# Fitting a helical minibinder to phosphoribosyl-AMP cyclohydrolase

The site on bacterial phosphoribosyl-AMP cyclohydrolase posed a problem of mixed chemistry. Leucines and phenylalanines lay among charged and polar side chains, so a binder had to cover greasy surface without stripping polar groups of water and leaving them unpaired.

Target sequence: MNQNLLWFEKLKFNNQDLIPAIAQDYRDGTVLMMAWMNSESIQKTLSTGEAHYWSRSRSQLWHKGATSGHIQKVKELFYDCDGDTILLKVEQIGDIACHTGARSCFFNAVPIYPQS

The starting design, a 76-residue minibinder, faced the site with its second and third helices.

Starting sequence: SEREELEREYREAAVEAAEALKDPNVPNETVRSIMERLMELQVRAYRLREYAMLDALIKMFTALLKMLMERRKRNQ

The predicted pose of the binder on its target:
């Protein structure tokens, strides 16, 4: 096991023991959602291959899509250069990541004015 | 069987984790080795639907991780 868990030690959890995580569709790079993880949700994600987050409002583990069937199968996991953000590349089962029924939670566009 | 092997390895890893958590002088590399083994066991426990074992393995890993992170903070 030369691929040790030193990366886990490099993660910078905030003062609530949480780290932000971005879920991105592994096929086309669409950013699907952002949520929070702790050590338990990261371990559960790795051991099951399915994305688990931490619900701040419910203070409990959140198995994404467990009720709806719209689970996120994890293809890759990255952490950023400072160790304070996780990127999950996932297969979004059912192509619905948002509780609204949308594929992505990022569907409200704000105009960007042309720059000449 | 595969389940009997998992149970034996689980018991061995649990003893190693408990001993490491009680030993203030355990080397960091020993702790990391135990954590790697705990992660491999989590994958196997999940595949065999041993969910209580999976939860216990996660708790052991978390405790060891916190020990390593606290050591690093003291050395900064």
């Amino acid at each position: 096991m030369n691929q040790n868990l030193l990366w886990f030690e490099k993660l910078k959890f905030n003062n609530q023991d949480l780290i932000p995580a971005i879920a991105q569709d592994y096929r086309d790079g669409t950013v699907l959602m952002m949520a929070w993880m702790n050590s338990e949700s990261i371990q559960k994600t790795l051991s099951t291959g399915e994305a688990h987050y931490w619900s701040r409002s419910r203070s409990q583990l959140w198995h994404k899509g467990a009720t709806s069937g719209h689970i996120q199968k994890v293809k890759e996991l990255f952490y950023d250069c400072d160790g304070d953000t996780i990127l999950l590349k996932v297969e979004q089962i059912g192509d619905i990541a948002c509780h609204t029924g949308a594929r992505s939670c990022f569907f409200n566009a704000v105009p960007i004015y042309p720059q000449s | 069987s595969e389940r009997e092997e998992l149970e034996r390895e689980y018991r061995e890893a649990a003893v190693e984790a408990a001993e490491a958590l009680k030993d203030p002088n355990v080397p960091n590399e020993t702790v990391r080795s135990i954590m790697e083994r705990l992660m491999e066991l989590q994958v196997r426990a999940y595949r065999l639907r041993e969910y209580a074992m999976l939860d216990a393995l996660i708790k052991m890993f978390t405790a060891l991780l916190k020990m390593l992170m606290e050591r690093r903070k003291r050395n900064q």

Every structure and every effect on binding came from a computer model, and none was measured. Each design was built on the best one so far, called the reference, and compared with it. Swaps always refer to binder residues.

## Design 1: Gln42→Ile and Phe61→Ala

Gln42 on helix 2 hydrogen-bonded to target Gln43, while Phe61 on helix 3 lay against target Leu5, Phe8 and Gln43. Given both swaps, the model expected greatly diminished binding. It could not place the binder reliably, so no new contacts could be read. Losing a polar partner and a large ring together probably undermined the interface.

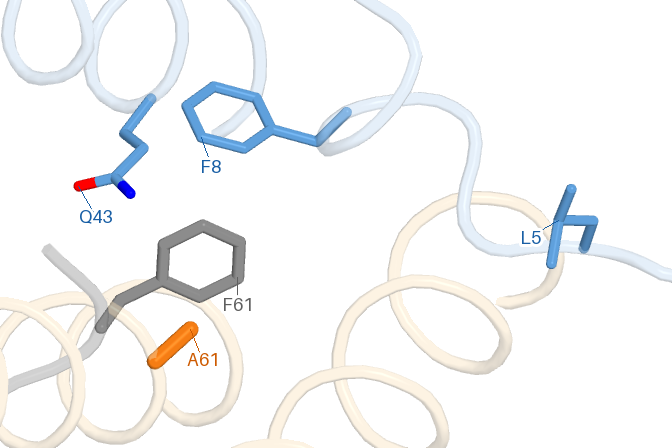
Phe61→Ala beside target Leu5, Phe8 and Gln43, with the old side chain gray, the new one orange and target residues blue. Here and below, any dashes link polar atoms that lie close in one sampled model; the text goes by what most predictions agree on, which may be fewer bonds.

## Design 2: Met39→Phe and Leu65→Trp

Met39 on helix 2 touched target Gln43 and Leu46, and Leu65 on helix 3 touched target Phe8 and Glu9. Basically, the pair pushed predicted binding upward, and this design became the reference. Phe39 met target Gln3, Leu46 and Ser47, while Trp65 spanned target Phe8, Phe13 and Ser39. The larger rings plausibly filled the interface better, though neither could be credited alone.

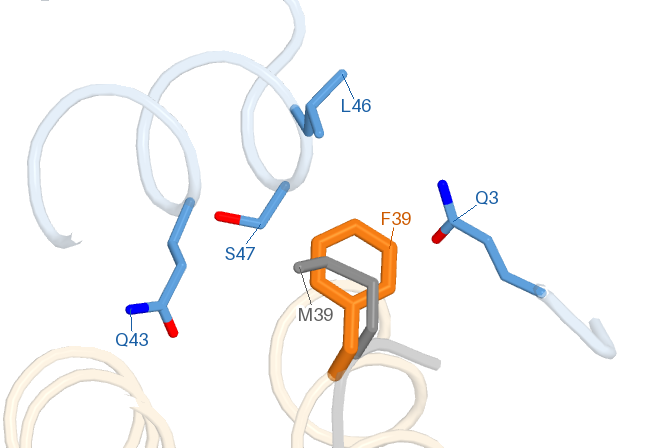
Met39→Phe with target Gln3, Gln43, Leu46 and Ser47.

## Design 3: Phe39→Tyr and Trp65→Leu

Phe39 rested on target Gln3, Leu46 and Ser47, and Trp65 on target Phe8, Phe13 and Ser39. In the prediction, the variant seemed to bind far less strongly than the reference. Tyr39 kept only target Leu46, and Leu65 returned to target Phe8 and Glu9. An awkward hydroxyl, the lost indole or both may have been responsible.

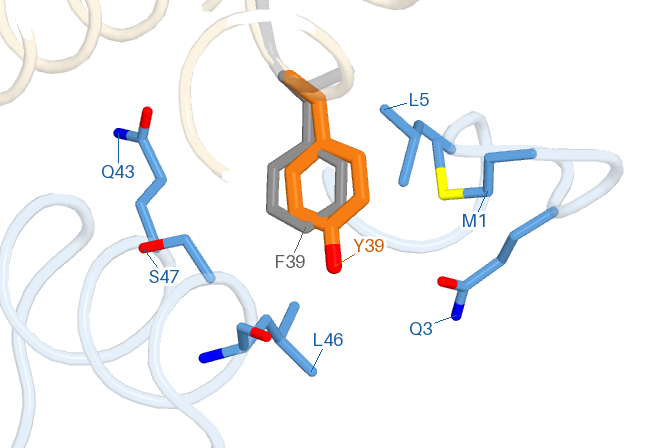
Phe39→Tyr among target residues including Gln3, Leu46 and Ser47.

## Design 4: Leu57→His

Leu57 on helix 3 only grazed target Gln43. Grafting histidine onto the reference here loosened its modelled grip. His57 was just as peripheral, while binder Phe39 lost target Ser47 and binder Glu36 gained target Asn2. The contacts at position 57 did not explain the result.

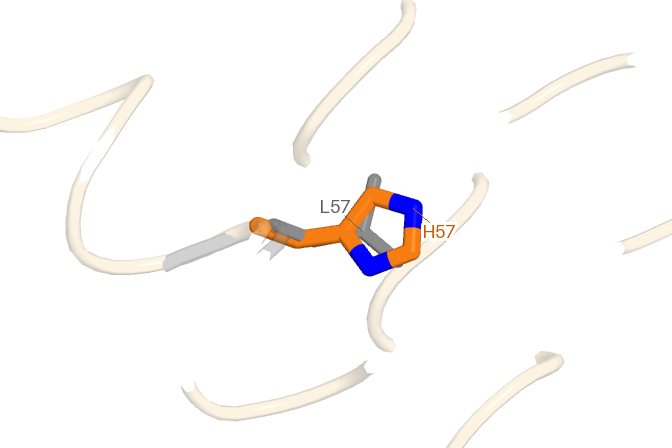
Leu57→His, with no target residue near enough to be drawn.

## Design 5: Glu40→Val and Met69→His

Binder Glu40 on helix 2 brushed target Met1, and Met69 on helix 3 leaned on target Glu9. Carrying both swaps, the binder was predicted to be impaired relative to the reference. Val40 found no lasting partner, and His69 scarcely reached target Asp17. Lost packing against target Glu9 was a possible cause.

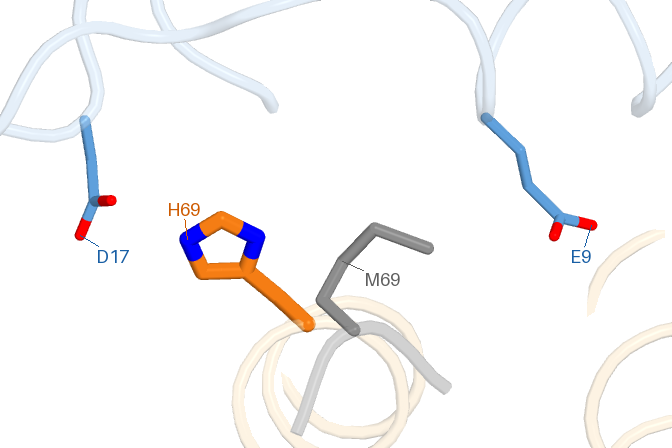
Met69→His with target Glu9 and Asp17.

## Design 6: Leu54→Trp

Leu54 on helix 3 sat against target Lys44. Given tryptophan there, the model expected improved binding, and the swap was carried forward. Trp54 kept that contact, reached target Thr48 and hydrogen-bonded to target Ser47. The indole probably suited this partly polar patch because it offered both a broad face and a hydrogen-bond donor.

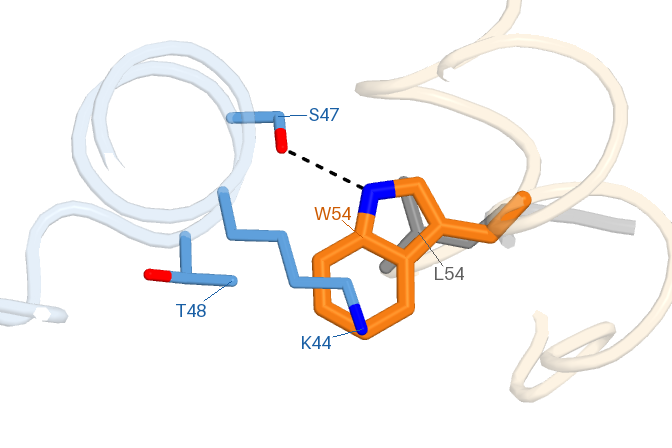
Leu54→Trp with target Lys44, Ser47 and Thr48.

## Design 7: Asp55→Phe and Ile58→Thr

On helix 3, Asp55 formed a salt bridge with target Lys44, close to the like charge of target Glu40. Ile58 covered target Glu40, Gln43 and Lys44. These swaps pushed computed binding sharply downward. Phe55 only skimmed target Glu40, Thr58 kept just target Gln43, and binder Val43 left target Ser47. Losing the charge pair and nearby packing together likely did the damage.

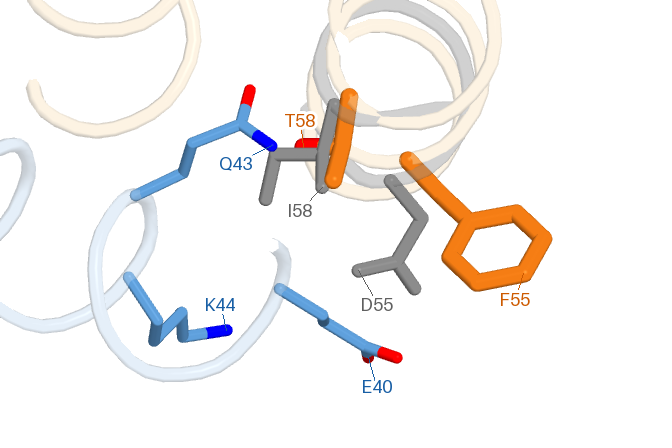
Asp55→Phe and Ile58→Thr with target Glu40, Gln43 and Lys44.

## Design 8: Arg32→Asn

Arg32 on helix 2 lay along target Leu6 and Glu9, forming a salt bridge with the latter. The modelled variant seemed to bind less strongly than the reference. Asn32 still touched target Leu6 and hydrogen-bonded to target Glu9, but a short neutral amide apparently could not replace the long, positive side chain.

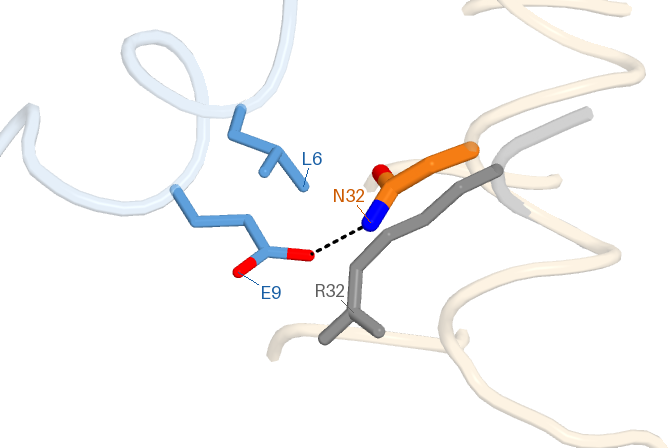
Arg32→Asn with target Leu6 and Glu9.

## Design 9: Phe39→Ile and Phe61→Trp

Phe39 contacted target Leu46 and Ser47, and Phe61 contacted target Leu5, Phe8 and Gln43. Grafting both swaps onto the reference greatly loosened its predicted grip. Ile39 made only glancing contacts, and Trp61 lost target Leu5. Hydrogen bonds also vanished between binder Thr62 and target Ser39 and Gln43, as did the backbone bond linking binder Ile58 to target Gln43. The altered shapes may have unseated the helices.

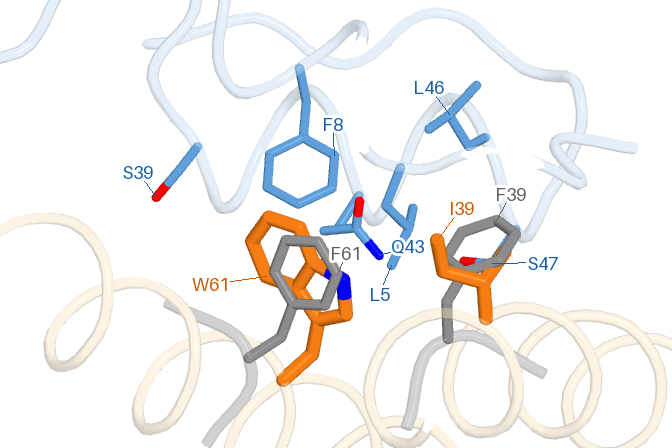
Phe39→Ile and Phe61→Trp with target Leu5, Phe8, Ser39, Gln43, Leu46 and Ser47.

## Design 10: Glu36→Thr and Tyr46→Thr

On helix 2, Glu36 rested against target Leu5 and Tyr46 against target Thr48. Carrying two threonines, the binder was impaired in computed binding relative to the reference. Both hardly reached the target, and binder Ile58 lost its backbone hydrogen bond to target Gln43. Threonine was probably too short at one or both positions.

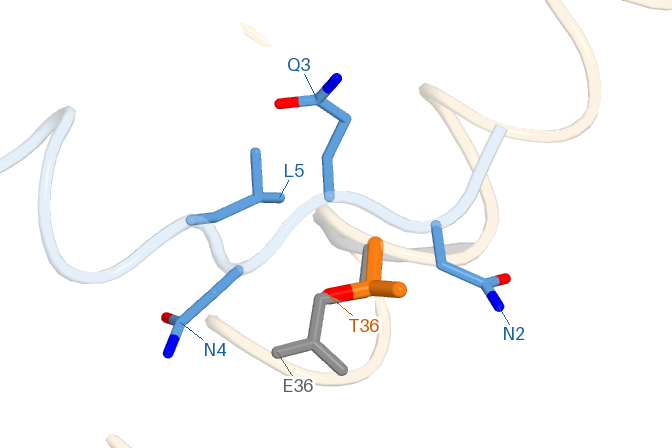
Glu36→Thr with target Asn2, Gln3, Asn4 and Leu5.

## Design 11: Arg32→Asp

Arg32 touched target Leu6 and paired its charge with target Glu9. Given aspartate instead, the model expected diminished binding. Asp32 lost the packing and placed a negative charge beside that glutamate. Together with the asparagine result, this suggested a preference for reach and positive charge.

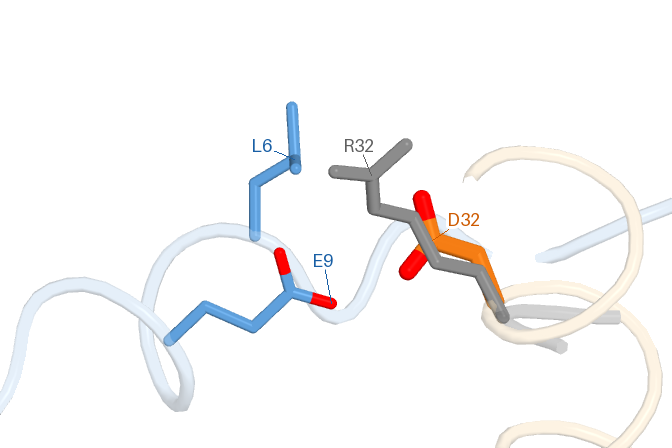
Arg32→Asp with target Leu6 and Glu9.

## Design 12: Tyr46→Ser

The ring of Tyr46 lay on target Thr48. Basically, serine pushed predicted binding downward. Ser46 made only faint contact with target Ser47 and Thr48. This single swap suggested that the ring's packing mattered, and that its loss could have contributed in design 10.

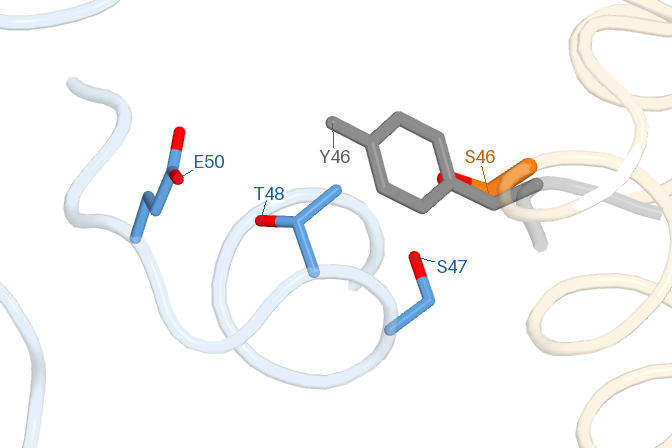
Tyr46→Ser with target Ser47, Thr48 and Glu50.

## Design 13: Trp54→Met and Trp65→Leu

Trp54 engaged target Lys44, Ser47 and Thr48, while Trp65 covered target Phe8, Phe13 and Ser39. In the model, the variant seemed to bind less strongly than the reference. Met54 retained only target Lys44, Leu65 met target Phe8 and Glu9, and binder Met69 moved from target Glu9 to Phe13. Methionine had the same limited reach as the earlier Leu54, which probably explained part of the loss.

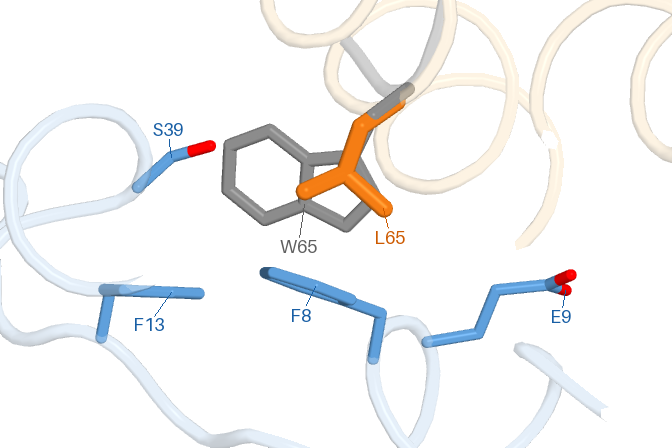
Trp65→Leu with target Phe8, Glu9, Phe13 and Ser39.

## Design 14: Glu36→Leu and Leu57→Ser

Glu36 lay against target Leu5, and Leu57 brushed target Gln43. Grafting these swaps onto the reference improved its predicted grip, and both were kept. Leu36 and Ser57 had the same partners as before, so the contacts offered no clear explanation. Leucine may have been a better neighbor than a carboxylate for target Leu5, but neither swap was tested alone.

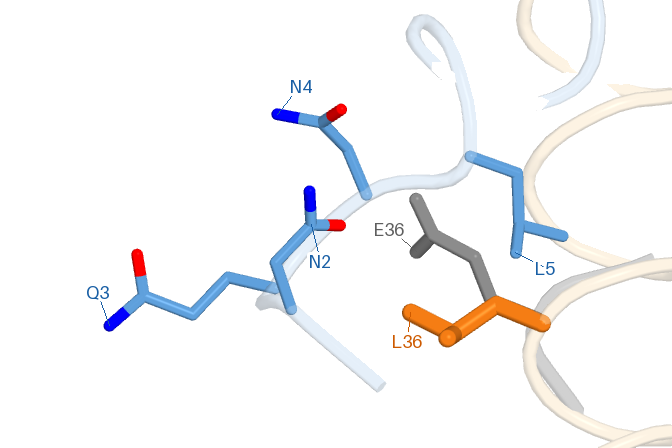
Glu36→Leu with target Asn2, Gln3, Asn4 and Leu5.

## Design 15: Ile58→Ala and Arg72→Lys

Ile58 covered target Glu40, Gln43 and Lys44, and Arg72, late in helix 3, hydrogen-bonded to the backbone of target Glu9. Carrying both swaps, the binder was expected to bind more weakly than the reference. Ala58 traded its packing for a backbone hydrogen bond to target Gln43, while Lys72 scarcely reached target Glu9. Binder Lys59 gained a salt bridge with target Glu40. Either the lost packing or the lost arginine bond could have been responsible.

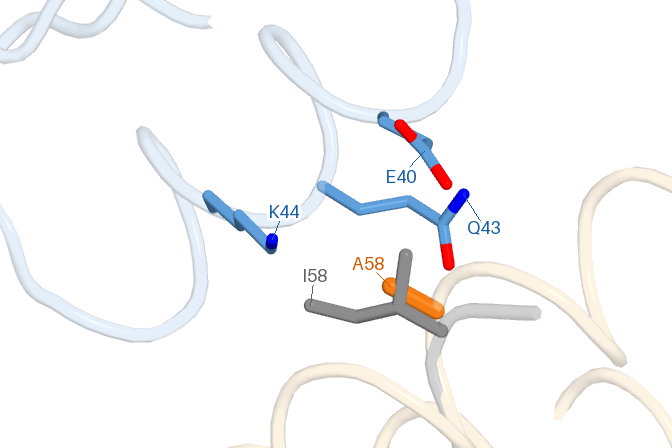
Ile58→Ala with target Glu40, Gln43 and Lys44.

## Design 16: Ile58→Ala

Ile58, lying across target Glu40, Gln43 and Lys44, was now swapped alone. Basically, this moved predicted binding nowhere, and the reference stood. Ala58 again made the backbone bond, binder Thr62 settled against target Ser39, and binder Lys59 paired with target Glu40, though near the like charge of target Lys44. These gains may have offset the lost packing. The comparison pointed to Arg72→Lys as the liability in design 15.

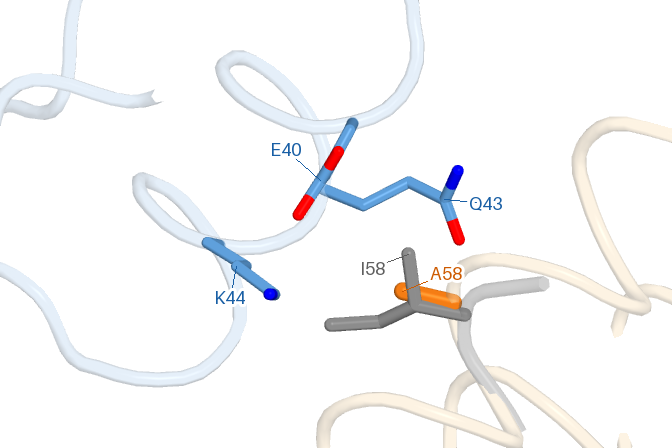
Ile58→Ala beside target Glu40, Gln43 and Lys44.

## Design 17: Phe39→Gln and Tyr46→Lys

In this reference, Phe39 touched target Met1, Leu46 and Ser47, and Tyr46 touched target Thr48. The modelled variant seemed to bind far less strongly. Gln39 merely grazed target Phe8, although Lys46 lay against target Ser47 and Thr48. Among other shifts, binder Val43 left target Ser47 and binder Thr62 lost its bond to target Ser39. Flexible polar chains probably could not reproduce the fit of the two rings.

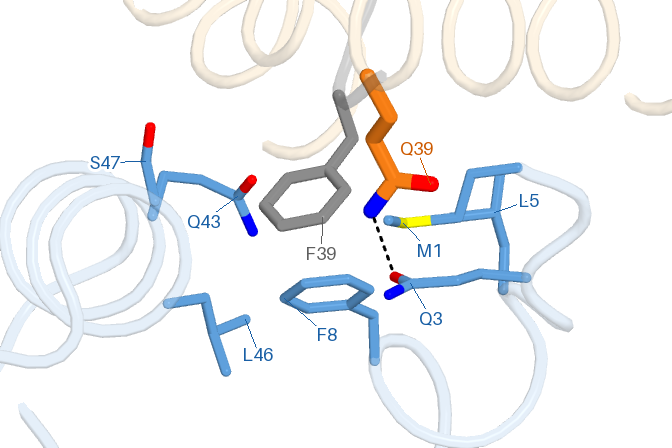
Phe39→Gln among target residues including Met1, Phe8, Leu46 and Ser47.

## Design 18: Gln42→Phe and Trp65→Leu

Gln42 hydrogen-bonded to target Gln43, and Trp65 spanned target Phe8, Phe13 and Ser39. Grafting the pair onto the reference greatly loosened its computed grip. Phe42 pressed on target Gln43 and Ser47, and Leu65 on target Phe8 and Glu9. Target Gln43 lost its bonds to binder positions 42 and 62, and binder Phe39 lost target Leu46 and Ser47. The new ring may have crowded a spot that needed polar partners.

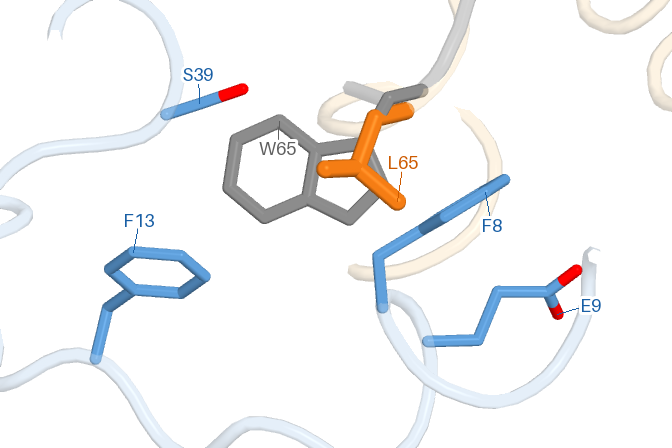
Trp65→Leu beside target Phe8, Glu9, Phe13 and Ser39.

## Design 19: Trp65→Leu and Met69→Lys

Trp65 covered target Phe8, Phe13 and Ser39, while Met69 rested on target Glu9. Carrying both swaps, the binder was about unchanged in predicted binding, and the reference was retained. Leu65 met target Phe8 and Glu9. Lys69 lay along target Glu9 and Phe13 and hydrogen-bonded to the backbone of target Glu9 and Leu11, while binder Leu68 regained target Glu9. These contacts may have compensated for the missing indole.

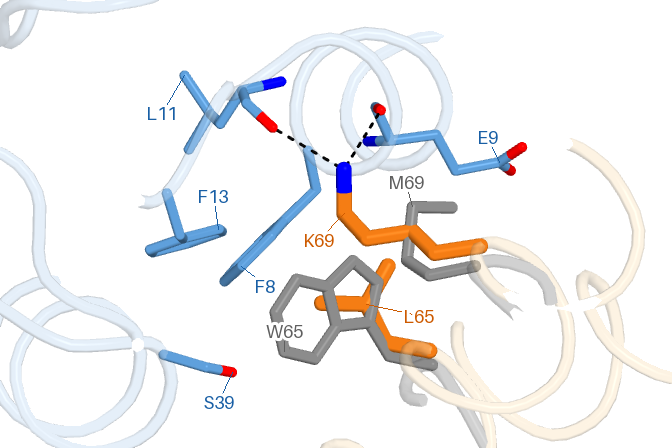
Trp65→Leu and Met69→Lys with target Phe8, Glu9, Leu11, Phe13 and Ser39.

## The final design and what the target favored

Design 14 was the best overall, with a confidently modelled interface and far better predicted binding than the start. It carried Glu36→Leu, Met39→Phe, Leu54→Trp, Leu57→Ser and Leu65→Trp.

Final sequence: SEREELEREYREAAVEAAEALKDPNVPNETVRSIMLRLFELQVRAYRLREYAMWDASIKMFTALWKMLMERRKRNQ

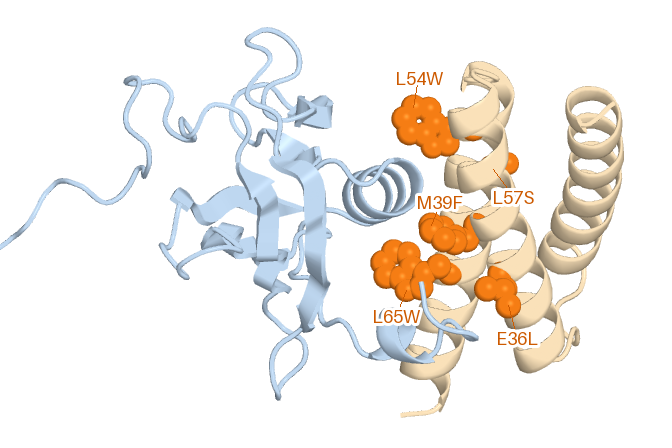
The whole final complex, with the target pale blue, the binder pale orange and side chains that differ from the start as orange spheres.

The predictions favored aromatic packing around a polar center. Single swaps supported binder Trp54 against target Lys44, Ser47 and Thr48, and binder Tyr46 against target Thr48. Paired swaps gave less direct support for Phe39 by target Leu46, Phe61 by target Leu5 and Phe8, Leu36 by target Leu5, and Trp65 across target Phe8 and Phe13. Leu65 with Lys69 was a comparable alternative to Trp65 with Met69, and position 58 tolerated alanine.

At the center, the favored designs kept binder Gln42 and Thr62 as hydrogen-bond partners for target Gln43, and binder Asp55 opposite target Lys44, though none was tested alone. Target Glu9 was best served by two binder arginines, Arg32 for its charge and Arg72 for its backbone.

The predictions argued against a short neutral or acidic residue at binder position 32, a small one at 46 and histidine at 57. Every design that replaced Phe39 or made position 42 hydrophobic fared far worse, always alongside a second swap. Added bulk was favored where it reached more target surface and left the central hydrogen bonds intact.